# Side-chain edits in a minibinder against an Amycolatopsis ASCH domain-containing protein

The target is an ASCH domain-containing protein from Amycolatopsis, and the sequence used here may represent a single domain of it.

Target sequence: MTDQKEFRRACYEAARRTRGKVTRFVPSEVARNFETGEIAFDHRTVAVLWTQDGDEGGSREILGIADAFITFGTITFVDEPGLLAVLGELLPGHRLYSRAELEAPIDLTAPRWRNHYDAQYWKPDCLGKVLFSCWD

The site combines target residues in helices (Y117, D118, Y121 and W122) with others in loops (P27 to N33, Q52, D53, E56, N115, H116, W135 and D136). The binder is a 69-residue minibinder.

Starting design: MTVEEAAAIIDRLIKRLHRPADSAEAERVIRLMEFYLERATGDEGFMNAVSRRLRRARRVLARLREQEQ

In the starting design, binder helix 3 rests F46 and A49 against target Y117 and forms salt bridges from its arginines to target D53, D118 and D136. Binder L17 and R56 touch target V30.

Structures and effects on binding alike are computed by a structure prediction model, not measured. Each candidate carries one binder edit and is compared with the parent sequence, the best design up to that point.

## 1. L32V

L32V leaves predicted binding essentially unchanged. Neither leucine nor the shorter valine makes steady contact with the target from this position in binder helix 2, which probably explains the tolerance. The edit is not kept.

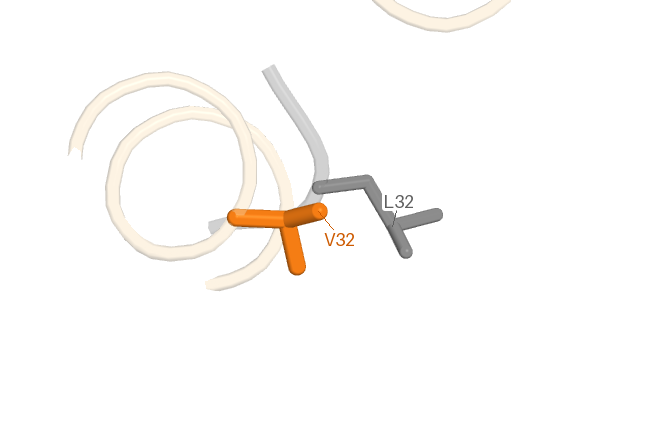
L32V, with no target residue near enough to draw; close-ups show the old side chain in gray, the new in orange and target residues in blue. Dashes in these pictures mark polar contacts in a single prediction; the text follows the consensus of the predictions, so the two can differ.

## 2. A57L

A57L scores above the parent sequence. Alanine in helix 3 only grazes target V30, whereas leucine packs against it, a natural pairing of aliphatic side chains. Binder helix 1 also engages: D11 hydrogen-bonds to target Y117, I14 packs on that ring, and K15 lies against target Y121. Filling the gap by the valine may thus settle the whole binder. The edit is carried forward.

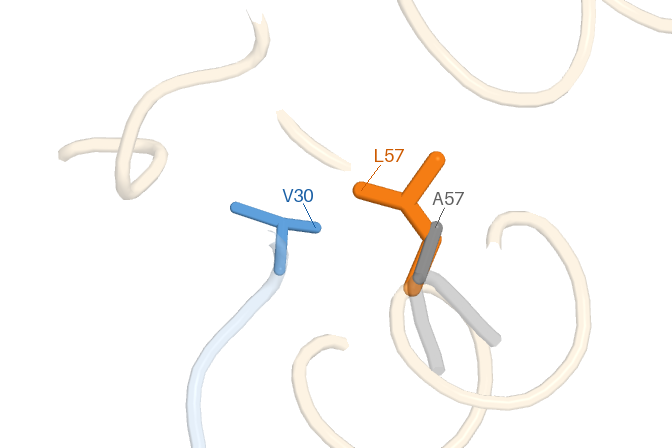
A57L beside target V30.

## 3. A49Y

A49Y is predicted to bind worse. In helix 3, alanine sits against target Y117, and tyrosine extends that contact to target D118. Binder R19 gains a salt bridge to target D136, but binder R53 trades its bridge to target D118 for contact with target V30. Binder I14 and L17 lose their packing on target Y117 and V30, respectively. The ring seems to fit only by displacing its neighbours, and alanine stays.

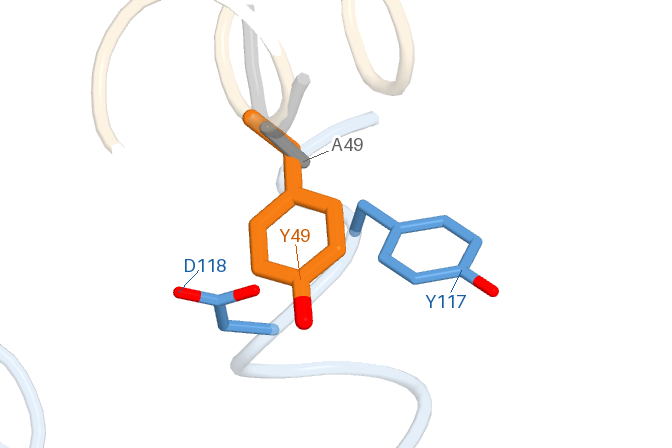
A49Y with target Y117 and D118.

## 4. G45P

G45P scores far below the parent sequence. Glycine in helix 3 lightly touches target N115 and Y117; with proline, the model cannot place the binder reliably. Proline adds bulk and lacks the amide hydrogen used in helical bonding, and either could disturb this close approach.

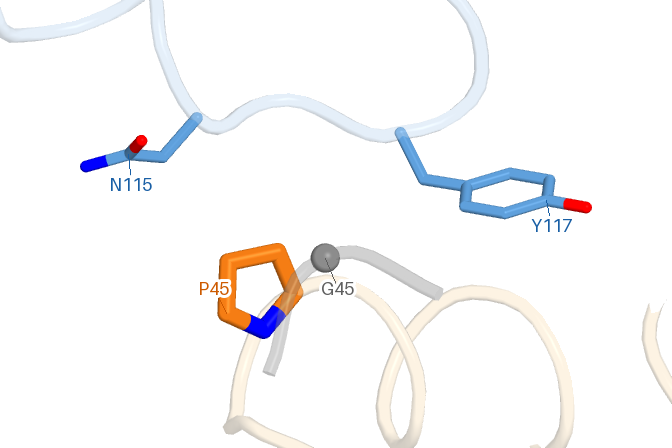
G45P near target N115 and Y117.

## 5. A49L

A49L is predicted to diminish binding greatly. Alanine's packing on target Y117 gives way to an uncertain complex. Leucine is hydrophobic and favors helices, so its size is the likelier problem, as with tyrosine.

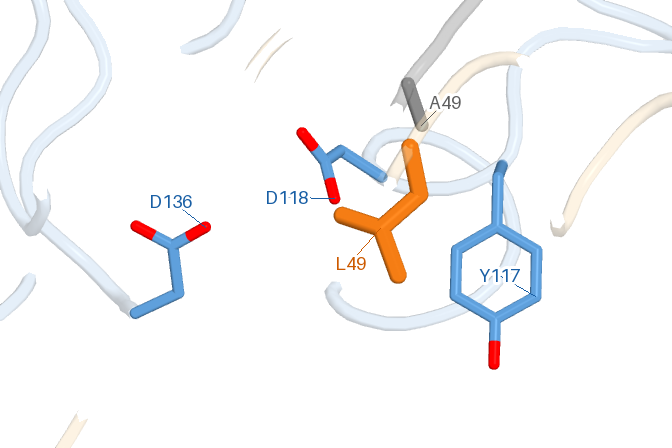
A49L among target Y117, D118 and D136.

## 6. L17A

L17A is inferior by the score. Leucine reaches from a binder loop to pack on target V30, and shortening it leaves no dependable docked arrangement. The loop appears to need more hydrophobic surface than a methyl group supplies.

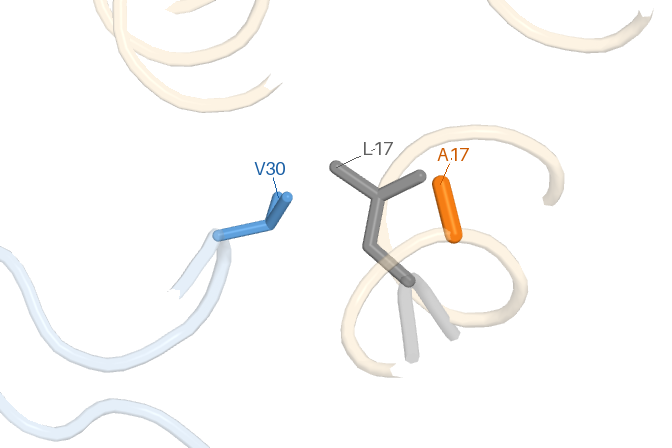
L17A next to target V30.

## 7. R55W

R55W scores about level with the parent sequence. The helix 3 arginine pairs with target D53 but also lies near the like charge of target R60. Tryptophan instead packs on target Q52 and D53. Binder R52 switches from target D118 to D53, while binder R59 loses its bridge to D53. Gains and losses may cancel, and the edit is not retained.

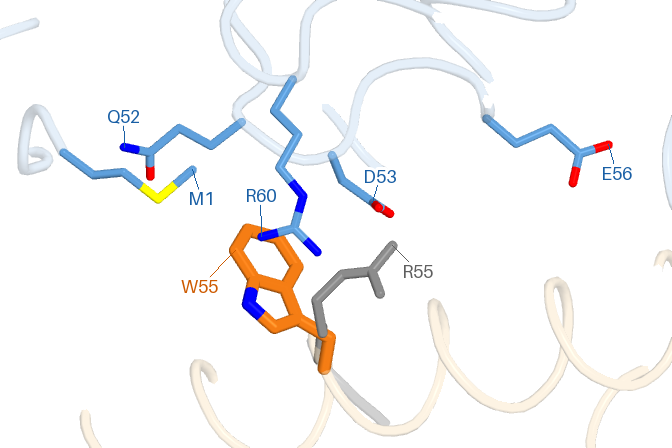
R55W with target residues including Q52, D53, E56 and R60.

## 8. A49K

With A49K, predicted binding is sharply reduced. Lysine could in principle pair with nearby target D118, yet replacing the alanine on target Y117 leaves the binder without a well-defined position. A complementary charge does not seem to offset the added length.

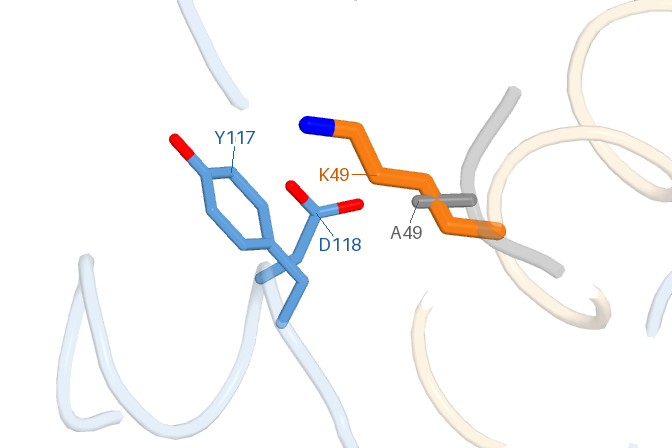
A49K beside target Y117 and D118.

## 9. A49F

A49F is predicted to bind much worse. Phenylalanine might stack on target Y117, where alanine packs, but no reliable complex emerges. Aromatic, aliphatic and charged replacements all score below alanine, suggesting a tight space. The contacts do not explain why tyrosine is less damaging than phenylalanine.

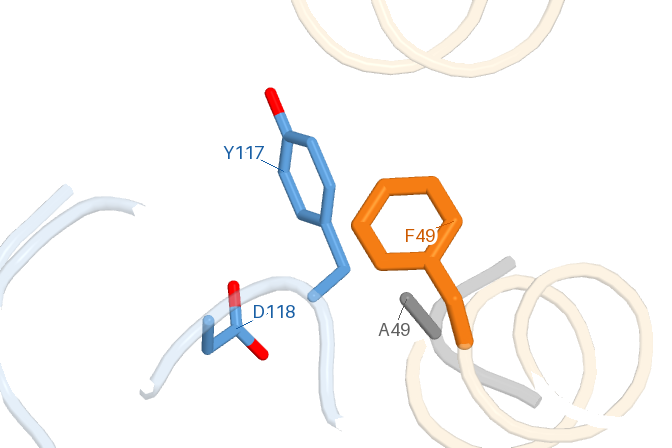
A49F alongside target Y117 and D118.

## 10. H18Y

H18Y is predicted to boost binding substantially. The loop residue itself does little at the interface: histidine brushes target V30, and tyrosine brushes V30 and A31. The larger change is in neighbouring binder L17, which leaves target V30 to pack on target A31, W122 and W135. Binder R19 loses a salt bridge to target E29.

Tyrosine plausibly acts by reshaping the loop, seating the leucine against broad tryptophan rings that can shield it from water. H18Y/A57L becomes the parent sequence.

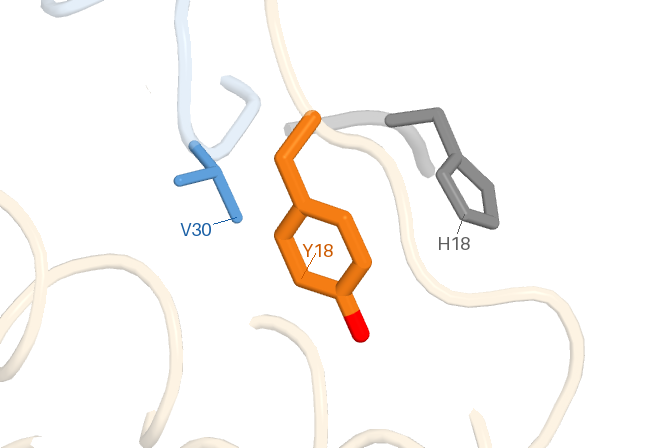
H18Y near target V30.

## 11. D11Y

D11Y scores far below the new parent sequence. Aspartate in helix 1 hydrogen-bonds to target Y117, whereas tyrosine merely skims target Y117 and Y121. Binder I14 and K15 lose their packing on those rings, and binder L17 gives up target A31 to binder Y18. New salt bridges, from binder R19 and R63 to target E29 and E35, do not compensate. The short hydrogen-bond acceptor probably helps hold helix 1 in place.

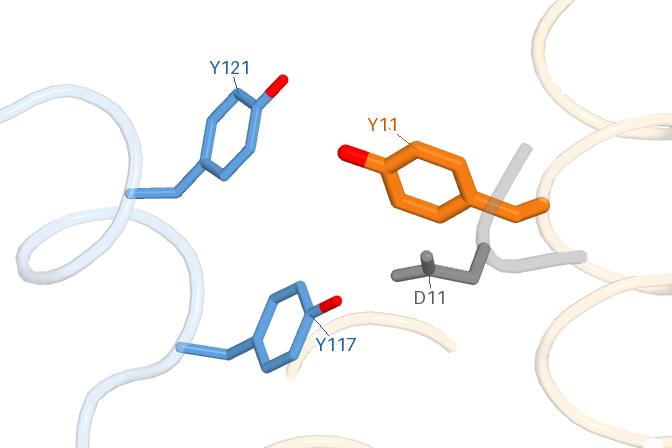
D11Y with target Y117 and Y121.

## 12. N48L

Predicted binding is about the same with N48L. Asparagine in helix 3 has only glancing contact with target E56, and leucine has no steady partner. Binder R52 loses its bridge to target D118 at no evident cost. The position appears peripheral, and asparagine stays.

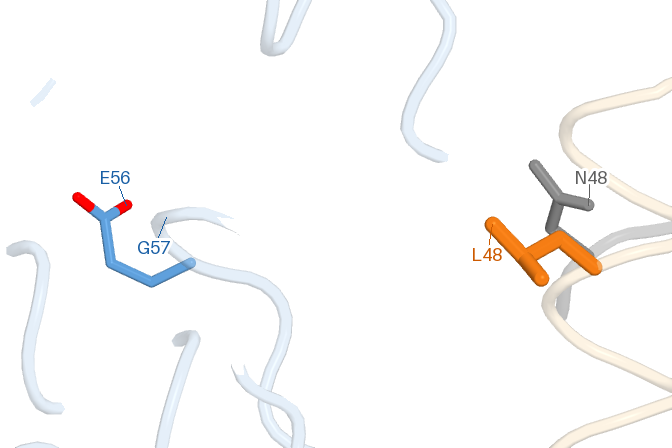
N48L near target E56 and G57.

## 13. V60N

V60N is markedly inferior by the score. Valine in helix 3 packs on target E29, while the asparagine variant cannot be docked with confidence. Glutamate has a nonpolar stem, which presumably suits valine better than a polar amide of similar size.

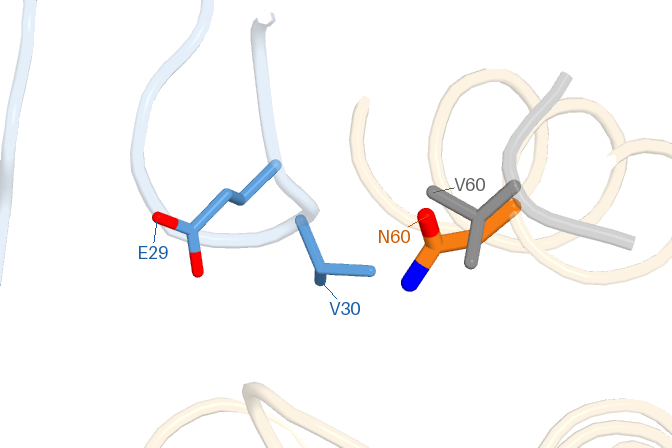
V60N beside target E29 and V30.

## 14. F46W

F46W is predicted to bind far worse. Both rings pack on target Y117 from helix 3, but with tryptophan, binder D11 and I14 lose their hold on that tyrosine and binder L17 loses target A31. The larger indole likely crowds out the other partners of target Y117.

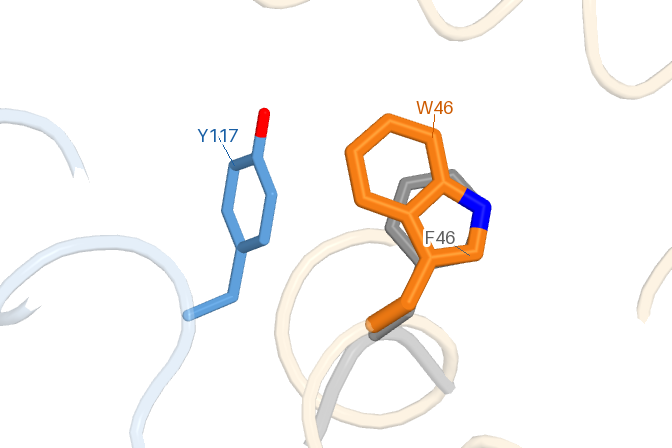
F46W against target Y117.

## 15. P20F

P20F greatly reduces predicted binding. Proline only just reaches target V30, yet phenylalanine leaves the binder's placement unresolved. So faint a contact does not explain the result; proline may instead stiffen the loop that presents binder L17.

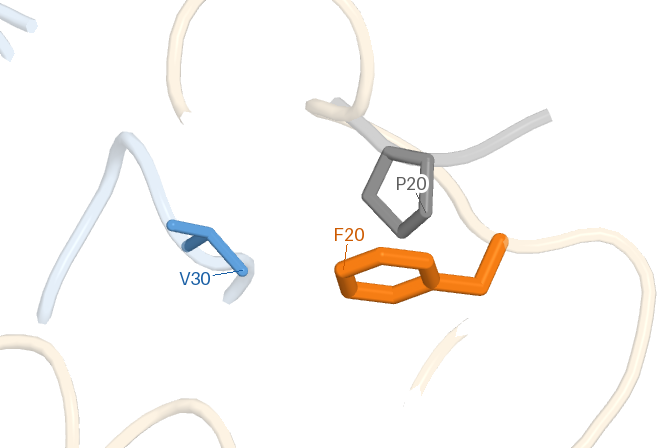
P20F near target V30.

## 16. K15A

K15A scores far below the parent sequence. Lysine in helix 1 packs along target Y121, which alanine scarcely reaches. Binder R19 regains its bridge to target E29 without rescuing the candidate. Lysine's long aliphatic stem and terminal charge both suit an aromatic face, so losing that cover is the probable cause.

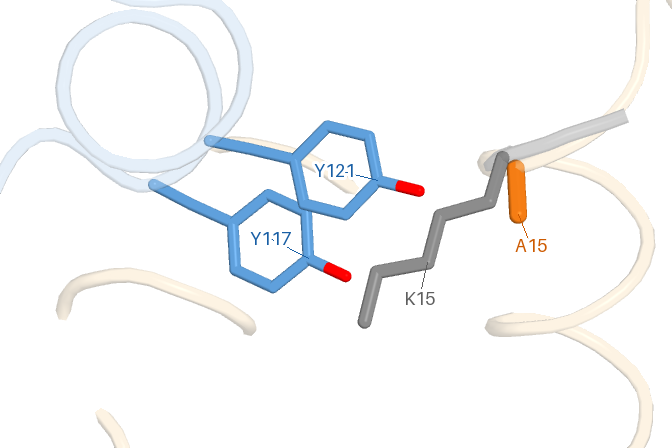
K15A with target Y117 and Y121.

## 17. V60P

V60P is predicted to diminish binding severely. Valine's packing on target E29 is again replaced by an uncertain complex. Proline is nonpolar but tends to kink helices, so together with V60N this suggests a need for nonpolar contact from an intact helix.

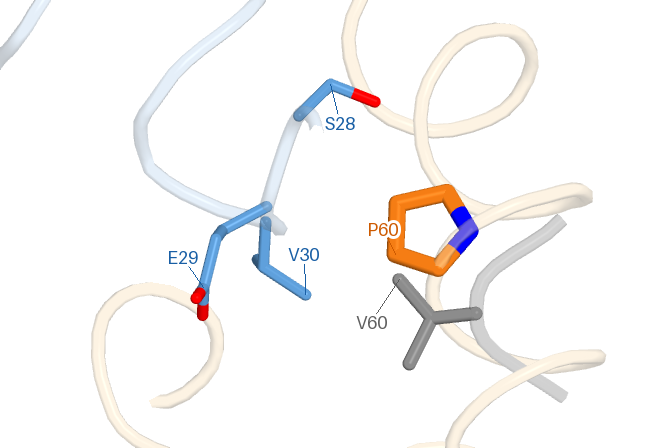
V60P among target S28, E29 and V30.

## 18. R52Y

R52Y makes no clear difference to predicted binding. The helix 3 arginine forms a salt bridge with target D118. Tyrosine instead hydrogen-bonds to target N33 and the backbone of target D53, and packs on D53, while binder R19 pairs with target E29. The new contacts appear to substitute for the old without improving on it, and the edit is not adopted.

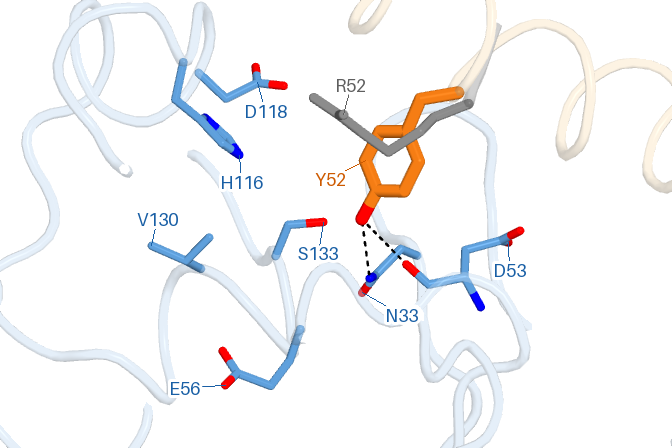
R52Y with target residues including N33, D53 and D118.

## The final design and what the target favors

The best design is H18Y/A57L, which scores far above the starting design and has a confidently predicted interface.

Final design: MTVEEAAAIIDRLIKRLYRPADSAEAERVIRLMEFYLERATGDEGFMNAVSRRLRRLRRVLARLREQEQ

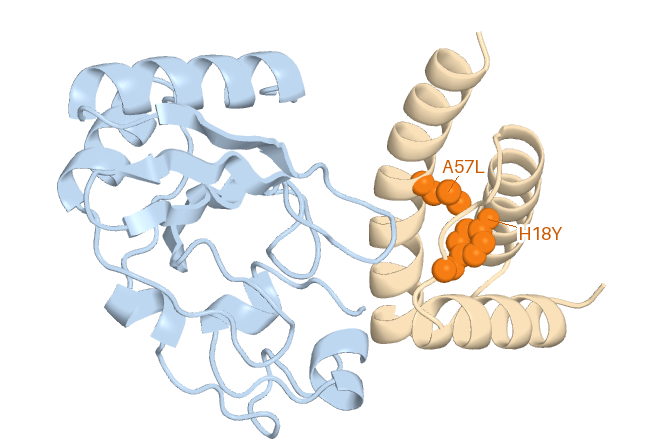
The final complex, with the target in pale blue, the binder in pale orange and the side chains that differ from the start as orange spheres.

The predictions favor a close fit around the target's aromatic residues. Target Y117 is best served by a short hydrogen-bond acceptor at binder D11, hydrophobic packing from I14 and F46, and small residues at G45 and A49. Target Y121 favors the long side chain of binder K15. Target A31, W122 and W135 receive binder L17, whose loop scores best with Y18 and P20.

At target E29 and V30, the predictions favor aliphatic side chains at binder L57 and V60. Binder R53, R56 and R63 add salt bridges to target D118, D53 and E29, respectively, although these arginines remain untested by edits. Binder positions 32, 48, 52 and 55 each tolerate the replacement tried.

The predictions argue against enlarging binder residues 46 and 49, trimming 15 or 17 to alanine, placing bulky rings at 11 or 20, making 60 polar, or introducing proline at 45 or 60. Above all, they favor preserving the packing on the target's tyrosines, for which extra salt bridges elsewhere do not appear to substitute.